# Tuning a minibinder against a sulfurtransferase

The target is a sulfurtransferase with this sequence: MTQDQTLNDSHQQNKAIEQDDEGYLLDLESWTETIANAIAQGEGITLGAEHWEIIYLLRRFYEEYGISPVIRVLVKTVKEELGADKGNSIYLMQLFPGSPAKLAAKIAGLPKPTNCL

The starting minibinder is: GPDYVPLSEESKAELVLQFEDPIREAVKSPNPREAAERFVERIRSRAKNELQLFNMMQPFLEYQERKADEDIRYYVLRQHIANILRERLRALQ

This is the structural model for those sequences.
Amino acid sequence: MTQDQTLNDSHQQNKAIEQDDEGYLLDLESWTETIANAIAQGEGITLGAEHWEIIYLLRRFYEEYGISPVIRVLVKTVKEELGADKGNSIYLMQLFPGSPAKLAAKIAGLPKPTNCL
Amino acid sequence: GPDYVPLSEESKAELVLQFEDPIREAVKSPNPREAAERFVERIRSRAKNELQLFNMMQPFLEYQERKADEDIRYYVLRQHIANILRERLRALQ
């Protein structure tokens, strides 16, 4: 009993995802596809190929520019890299319901997109 | 006058005109976070305090937002500047 509790606690600690109070990853460098799937499942989303295209597009954007884009910029970037049939708000909302730029950034292990003051 | 940041449209235009070249140089930087930091420090050296820094930055953020459709690097610089300003405000609390 105590041995099983100790092992379970250790496994849960090793697999715990450190997120802020809004669900964003605290250590961006710890991101893995396993973490992405876990975050997405908490949001009710099963990640498919189309989700992964957007997730990695966002990670490349962040690697280049050091910021997470707001929805207007995300739509424009998806249109330029993946085409107009994907670079629109309807498509992105189908993949990431509600707030697509925020939800996709969260799953991609990137900071919350913010507007200017 | 141009040393203070009245928020009139005339004063905003004068500030942007005065720093148009430094903004353009910052936009071209391969390291946009560091470029934003240098730009904020340059404006801060002209401001009497953090509140005046914040007021003086507003026309530059507006200018960068207008230019972003032409060149995404204006959007990127603006976002880094905004992040730096938020960090500075939180450090004052």
């Amino acid at each position: 009993m105590t041995q099983d509790q100790t092992l379970n606690d250790s496994h849960q600690q090793n697999k715990a995802i450190e997120q802020d109070d809004e669900g964003y990853l605290l250590d961006l460098e710890s991101w893995t596809e396993t973490i992405a799937n876990a975050i997405a499942q908490g949001e009710g989303i099963t990640l498919g190929a189309e989700h992964w295209e957007i997730i990695y597009l966002l990670r490349r954007f962040y690697e280049e520019y050091g910021i997470s884009p707001v929805i207007r910029v995300l739509v424009k970037t998806v249109k330029e890299e993946l085409g107009a049939d994907k670079g629109n708000s309807i498509y992105l909302m189908q993949l990431f319901p509600g707030s697509p730029a925020k939800l996709a950034a969260k799953i991609a292990g990137l900071p919350k997109p913010t507007n200017c003051l | 006058g141009p040393d203070y940041v009245p928020l009139s449209e005339e004063s905003k235009a004068e500030l942007v005109l005065q720093f148009e070249d430094p903004i353009r140089e910052a936009v071209k930087s391969p390291n946009p976070r560091e470029a934003a930091e240098r730009f904020v420090e340059r404006i801060r050296s002209r401001a009497k305090n953090e509140l005046q820094l914040f007021n003086m930055m507003q026309p530059f953020l507006e200018y960068q937002e207008r230019k972003a459709d032409e060149d995404i690097r204006y959007y990127v610089l603006r976002q880094h500047i905004a992040n730096i300003l938020r960090e500075r405000l939180r450090a004052l609390q």

All structures and effects described here come from computation, and none has been measured in the laboratory.

## The surface around target Tyr65 and Cys116

The first variant is Pro32Tyr + Val76Trp. The binder's Pro32, in helix 2, and Val76, in helix 4, both rest against target Tyr65. Predicted affinity decreases sharply, and the starting design remains the baseline. The variant has no reliable binding mode, perhaps because two large rings crowd a site that suits compact side chains.

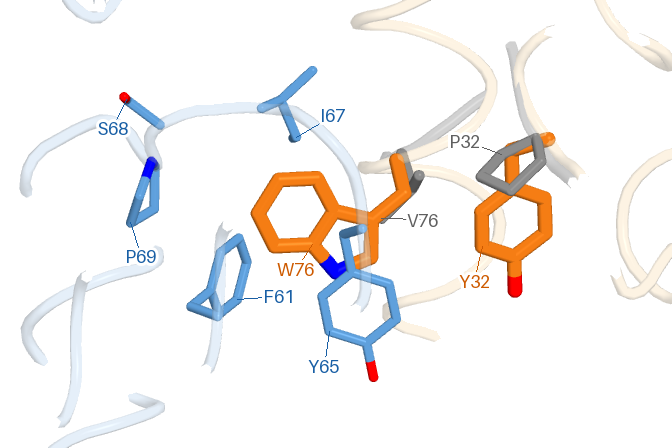
Pro32Tyr + Val76Trp laid onto the earlier pose, with old side chains in gray, new ones in orange, and target residues including Phe61, Tyr65 and Ile67 in blue. Throughout, dashed lines are the polar contacts of just the one model drawn; the text follows the consensus of the predictions, so the two can differ.

Ile72Val + Arg78Ala shortens two helix 4 residues, which touch target Phe61 and Cys116, respectively. Predicted affinity increases, making this the baseline. Val72 meets both Phe61 and Tyr65 of the target, while Ala78 only grazes Cys116. Binder Leu61, Tyr75 and Gln79 gain contacts with target Leu117, Pro69 and Thr114, though Asp69 loses its salt bridge to target Arg72. Smaller side chains may let the helix settle more snugly.

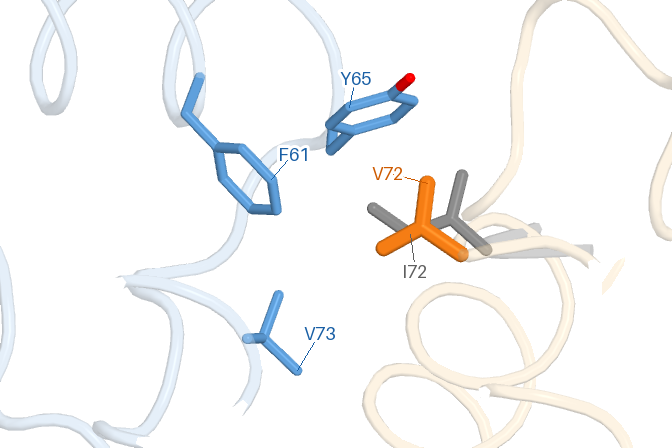
Ile72Val beside target Phe61, Tyr65 and Val73.

Asp3Ser + Leu7Tyr changes two binder loop residues that have no lasting contact with the target. Predicted affinity is essentially unchanged, and neither swap is kept. The new residues also stay clear of the target, which probably explains the result, although Asp69 regains its bridge and Tyr75 reaches target Cys116.

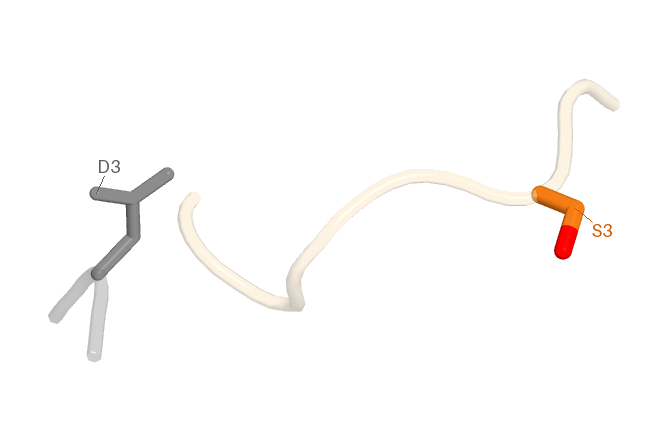
Asp3Ser, with the old binder laid onto the new pose and no target residue near enough to draw.

Ala78Glu + His80Tyr alters helix 4, where Ala78 brushes target Cys116, and His80 hydrogen-bonds to the backbone of target Tyr65 while lying against Gly66 and Ile67. The result is a large decrease in predicted affinity, with no dependable placement of the binder. Tyrosine may be too long to reproduce the histidine's bond, though the added charge could also contribute.

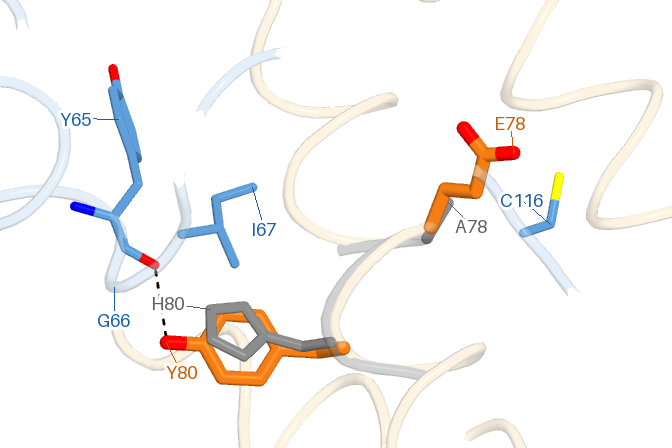
Ala78Glu + His80Tyr with target Tyr65, Gly66, Ile67 and Cys116.

In the same helix, Arg73Leu + Gln79Lys replaces an arginine that skims target Tyr65 and a glutamine that touches target Ile67 and hydrogen-bonds to Thr114. Predicted affinity decreases steeply. The docking becomes uncertain, possibly because lysine brings a charge beside a hydrophobic residue and cannot accept hydrogen bonds as glutamine can.

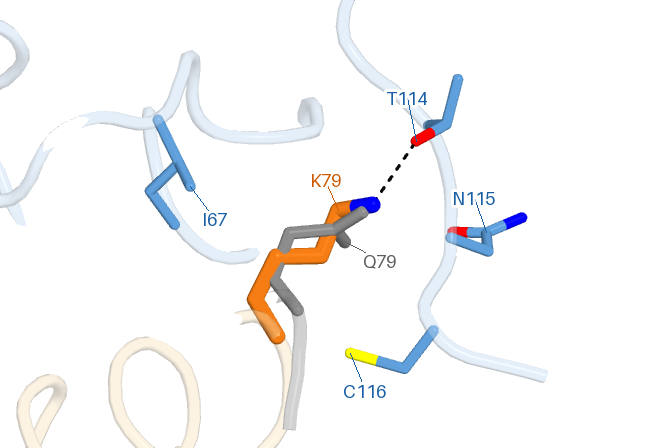
Gln79Lys near target Ile67, Thr114, Asn115 and Cys116.

## The outer surface and the rim near target Arg72

Lys48Glu + Phe54Lys changes a loop residue and a helix 3 residue of the binder, neither in regular contact with the target. Predicted affinity increases, and both swaps join the baseline. The new side chains do not engage the target either. Asp69 bridges to target Arg72 and Tyr75 touches target Cys116, but those same gains brought no benefit with Asp3Ser + Leu7Tyr, so the contacts leave this result unexplained.

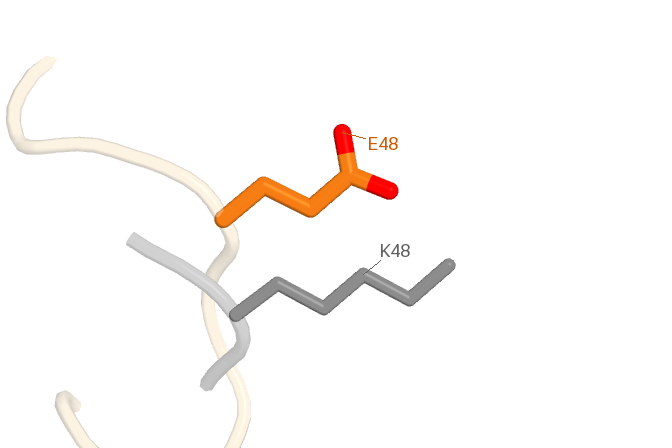
Lys48Glu, with no target residue close enough to show.

Next comes Ala68Glu + Gln79Thr. Ala68, in helix 3, lightly touches target Arg72 and Lys76, while Gln79 lies against target Ile67 and Cys116 and hydrogen-bonds to Thr114. This pair increases predicted affinity and is carried into the baseline. Glu68 takes over from Asp69 as a salt-bridge partner of target Arg72. Thr79 keeps only the contact with target Ile67, and binder Asn83 now bonds to target Thr114. The gain could come from the new charge pairing, the more compact threonine, or both.

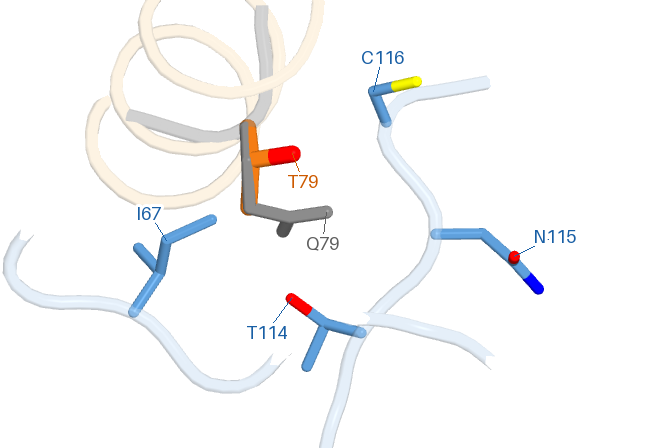
Gln79Thr with target Ile67, Thr114, Asn115 and Cys116.

Glu65Asp + Arg86Pro involves helices 3 and 4. Glu65 forms a salt bridge with target Arg72 and touches Leu117, and Arg86 hydrogen-bonds to the backbone of target Asn115. Predicted affinity decreases, so the baseline stands. Asp65 scarcely reaches the arginine, and Pro86 has no stable target contact. Lost reach is a likely cause, and proline may also disturb the helix.

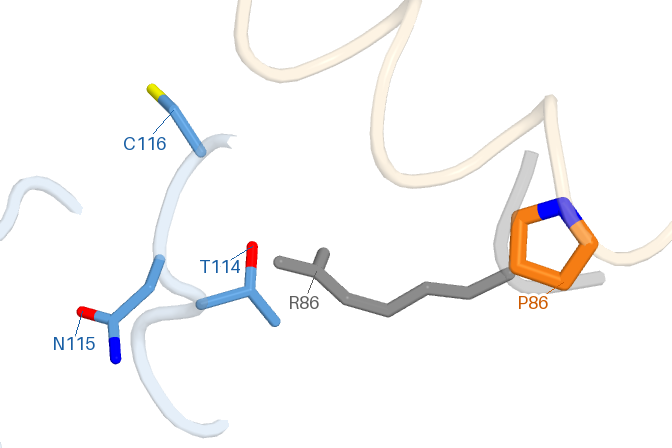
Arg86Pro beside target Thr114, Asn115 and Cys116.

Asp69Tyr + Val76Tyr replaces a helix 3 aspartate now paired with target Lys76 and a valine nestled against target Tyr65 and Ile67. Predicted affinity decreases greatly, and no trustworthy complex emerges. Tyrosine cannot supply the salt bridge, and a ring at binder position 76 may again be too bulky.

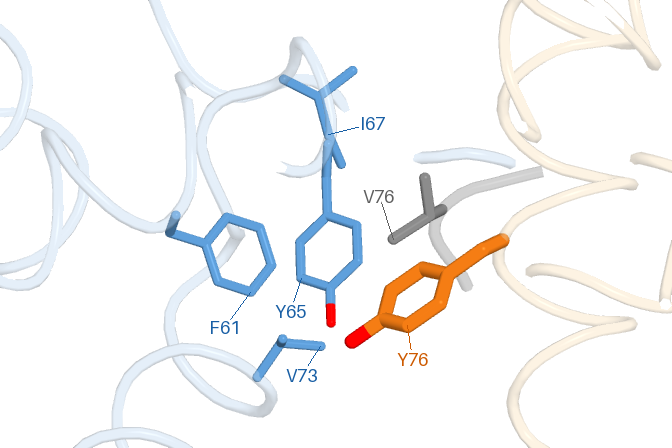
Val76Tyr laid onto the earlier pose, with target Phe61, Tyr65, Ile67 and Val73.

Tyr75Gln + Arg86Leu changes two helix 4 residues. Tyr75 lies across target Ile67, Pro69, Val70 and Val73 and hydrogen-bonds to the Val70 backbone, while Arg86 bonds to the backbone of target Asn115. A large decrease in predicted affinity follows, and the binder's position becomes unclear. Glutamine probably cannot cover this hydrophobic patch as a ring does, and leucine's side chain offers no hydrogen bond.

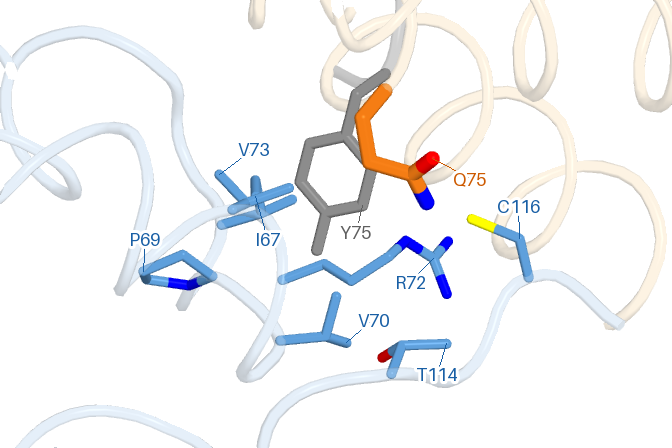
Tyr75Gln among target residues including Ile67, Pro69, Val70 and Val73.

Glu68Asp + Arg73Gln shortens an acid paired with target Arg72 and neutralizes an arginine at the edge of target Tyr65. Predicted affinity decreases sharply. Neither new residue holds a target contact, and binder Glu65 also loses its bridge to target Arg72. Although aspartate preserves the charge, it seems not to preserve the geometry of this cluster.

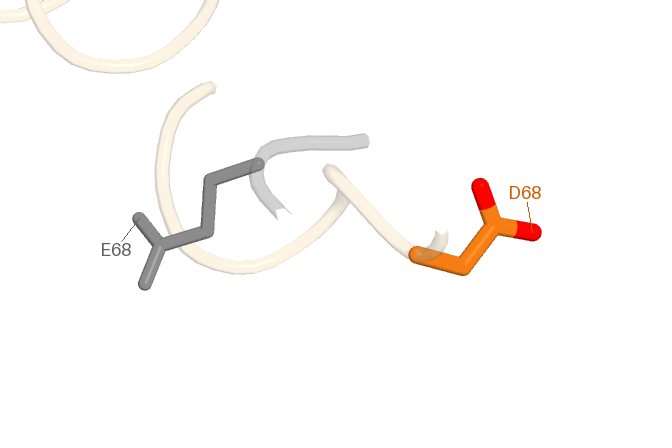
Glu68Asp, with the old binder laid onto the new pose and no target residue within drawing range.

## Helix 4 and the target's loops

Tyr75Leu + Thr79Val removes two hydroxyl groups, from the tyrosine bonded to the backbone of target Val70 and the threonine beside target Ile67. Predicted affinity decreases by a wide margin, and the binder cannot be placed with confidence. Hydrophobic character alone appears insufficient, since leucine lacks both the flat ring and the hydrogen bond of tyrosine.

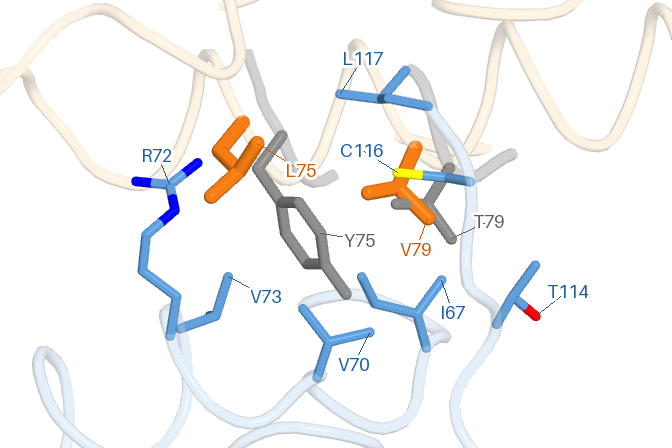
Tyr75Leu + Thr79Val with target residues including Ile67, Val70, Val73 and Thr114.

Val76Glu + Thr79Met changes two neighbors of target Ile67, of which the valine also touches target Tyr65. Here predicted affinity decreases strongly, with no well-defined binding mode. Burying a carboxylate against hydrophobic residues is probably costly, and methionine may fit poorly as well.

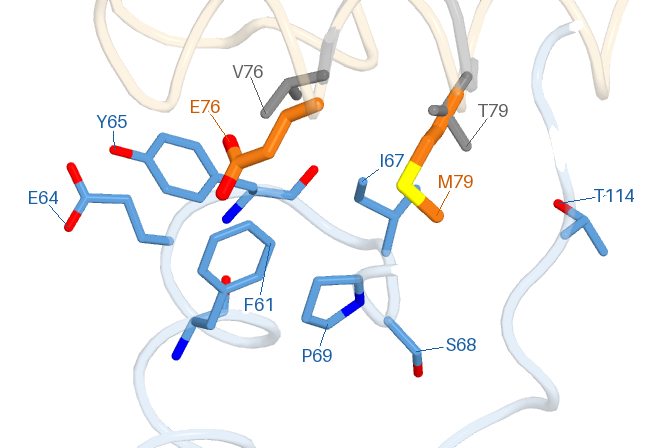
Val76Glu + Thr79Met laid onto the earlier pose, near target residues including Tyr65, Ile67 and Thr114.

In Ala82Ile + Arg86Leu, the original alanine sits against target Cys116 and the arginine bonds to the backbone of target Asn115. The decrease in predicted affinity is large. Both new side chains touch target Cys116, as does binder Leu61, and binder Gln64 gains a backbone hydrogen bond with target Arg72. These additions apparently cannot offset the lost Arg86 bond or possible crowding by Ile82.

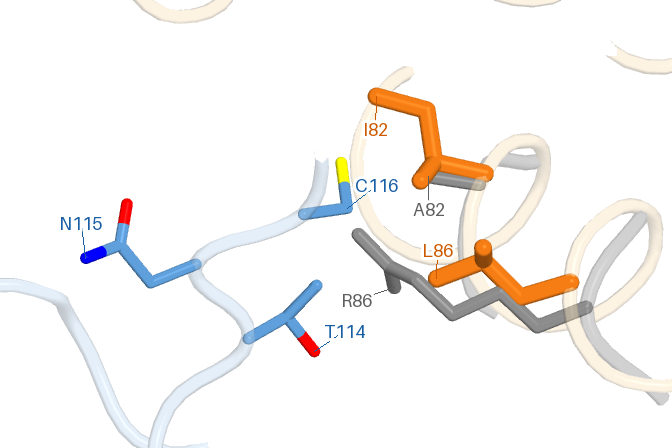
Ala82Ile + Arg86Leu beside target Thr114, Asn115 and Cys116.

Glu65Leu + His80Ile puts hydrophobic residues in place of an acid paired with target Arg72 and the histidine bonded to the backbone of target Tyr65. Predicted affinity decreases steeply. Leu65 still touches target Leu117 but trades the salt bridge for a backbone hydrogen bond, and Ile80 retains only target Ile67. Binder Glu68 gains some packing, while Pro32 and Arg86 lose their contacts. The two original polar residues may help align the wider interface.

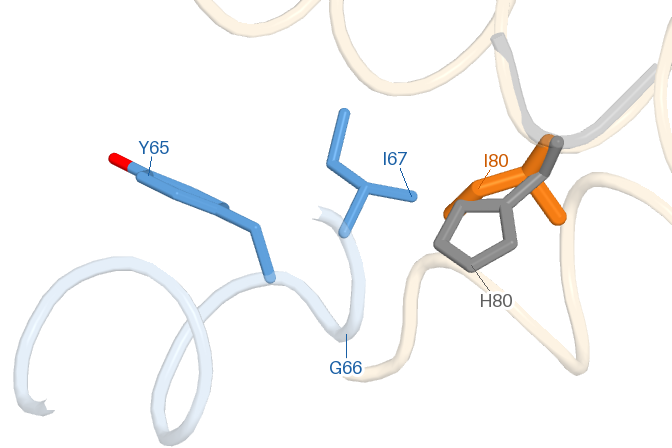
His80Ile with target Tyr65, Gly66 and Ile67.

## Target Arg72 and the C-terminal tail

Glu68Asp + Ala82Asp places aspartates at the binder positions touching target Arg72 and Cys116, respectively. Predicted affinity decreases. Both contacts survive, including the salt bridge, but binder Glu65 loses its bridge to target Arg72 and Asn83 its bond to target Thr114. The cost may lie in these neighboring losses or in setting a charge against the cysteine.

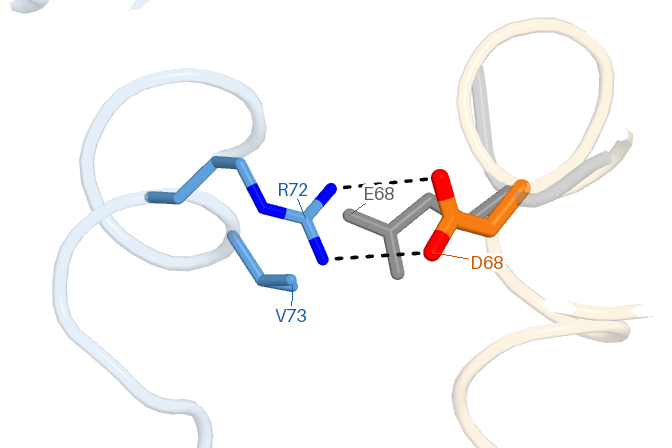
Glu68Asp beside target Arg72 and Val73.

Pro32Phe + Thr79Asn swaps binder residues that rest on target Tyr65 and Ile67, respectively. Predicted affinity shows a large decrease. Both contacts remain, Asn79 bonds to the backbone of target Thr114, and Asp69 bridges to target Arg72. However, binder Asn83 and Glu65 lose their bonds to those same partners, suggesting a less favorable seating of the binder.

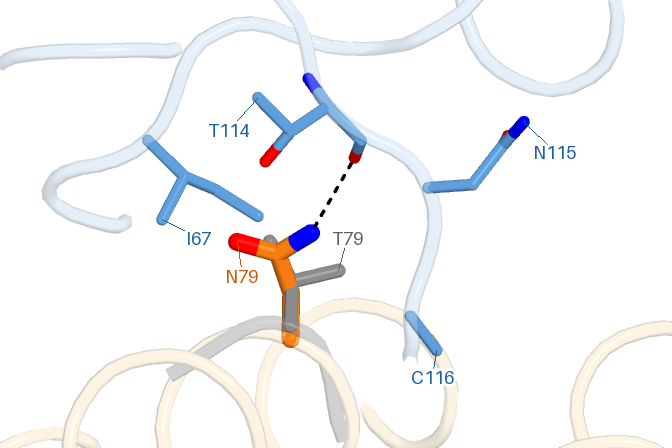
Thr79Asn with target Ile67, Thr114, Asn115 and Cys116.

Tyr75Val + Asn83His replaces the ring covering the patch around target Val70 and the helix 4 asparagine bonded to target Thr114. Predicted affinity decreases greatly. His83 keeps the hydrogen bond, whereas Val75 reaches only target Val73, and binder Arg73 moves against target Tyr65. Losing the ring's contacts is a plausible cause, though the pair does not isolate it.

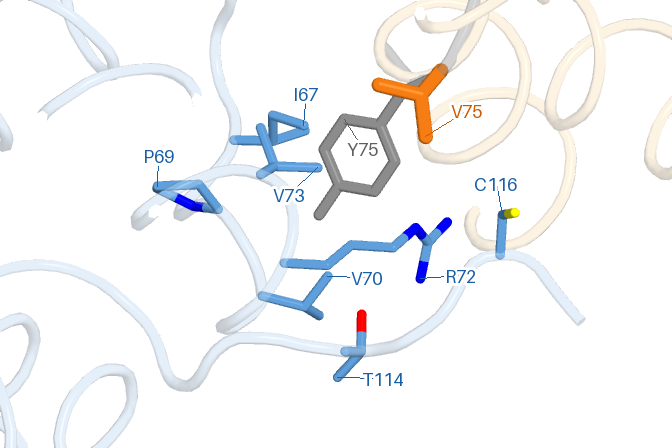
Tyr75Val among target residues including Ile67, Pro69, Val70 and Val73.

Glu68Asp + Ala82Tyr shortens an acid bridging to target Arg72 and enlarges the alanine against target Cys116. This brings a sharp decrease in predicted affinity. Asp68 has no lasting contact, Tyr82 shifts to target Thr114, and Thr79 also touches that residue. Binder Glu65 loses its salt bridge, as in every Asp68 variant, and Arg86 loses its bond to target Asn115. The ring may displace the target's tail while the shorter acid unsettles the charged cluster.

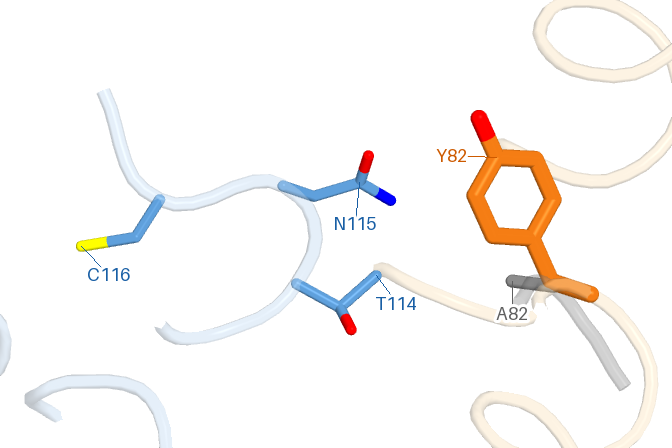
Ala82Tyr beside target Thr114, Asn115 and Cys116.

## The whole interface

The best design combines Ile72Val + Arg78Ala, Lys48Glu + Phe54Lys and Ala68Glu + Gln79Thr. Its predicted affinity is far above that of the start, and its interface is modelled with confidence.

Its sequence is: GPDYVPLSEESKAELVLQFEDPIREAVKSPNPREAAERFVERIRSRAENELQLKNMMQPFLEYQERKEDEDVRYYVLATHIANILRERLRALQ

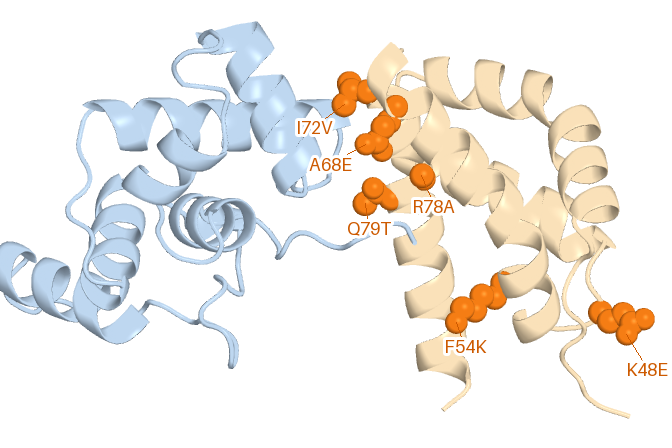
The final complex, with the target in pale blue, the binder in pale orange and side chains that differ from the start as orange spheres.

Because the swaps come in pairs, preferences at single positions are inferences. The predictions favor an interface built on binder helix 4, with Tyr75 covering target Ile67, Pro69, Val70 and Val73 and bonding to the Val70 backbone. Around it they favor compact side chains: Val72, Val76 and Thr79, together with Pro32 from helix 2, along target Phe61, Tyr65 and Ile67, and Ala78 and Ala82 against target Cys116.

They also favor polar groups with the reach to meet their partners. Binder His80, Asn83 and Arg86 hydrogen-bond to target Tyr65, Thr114 and Asn115, respectively. On helix 3, Glu65 and Glu68 pair with target Arg72, and Asp69 with target Lys76.

In the binder, the predictions argue against large rings at 32 and 76, bulk or charge at 76 and 82, aspartate in place of glutamate at 65 and 68, and giving up Tyr75, His80 or Arg86, even in exchange for more hydrophobic contact.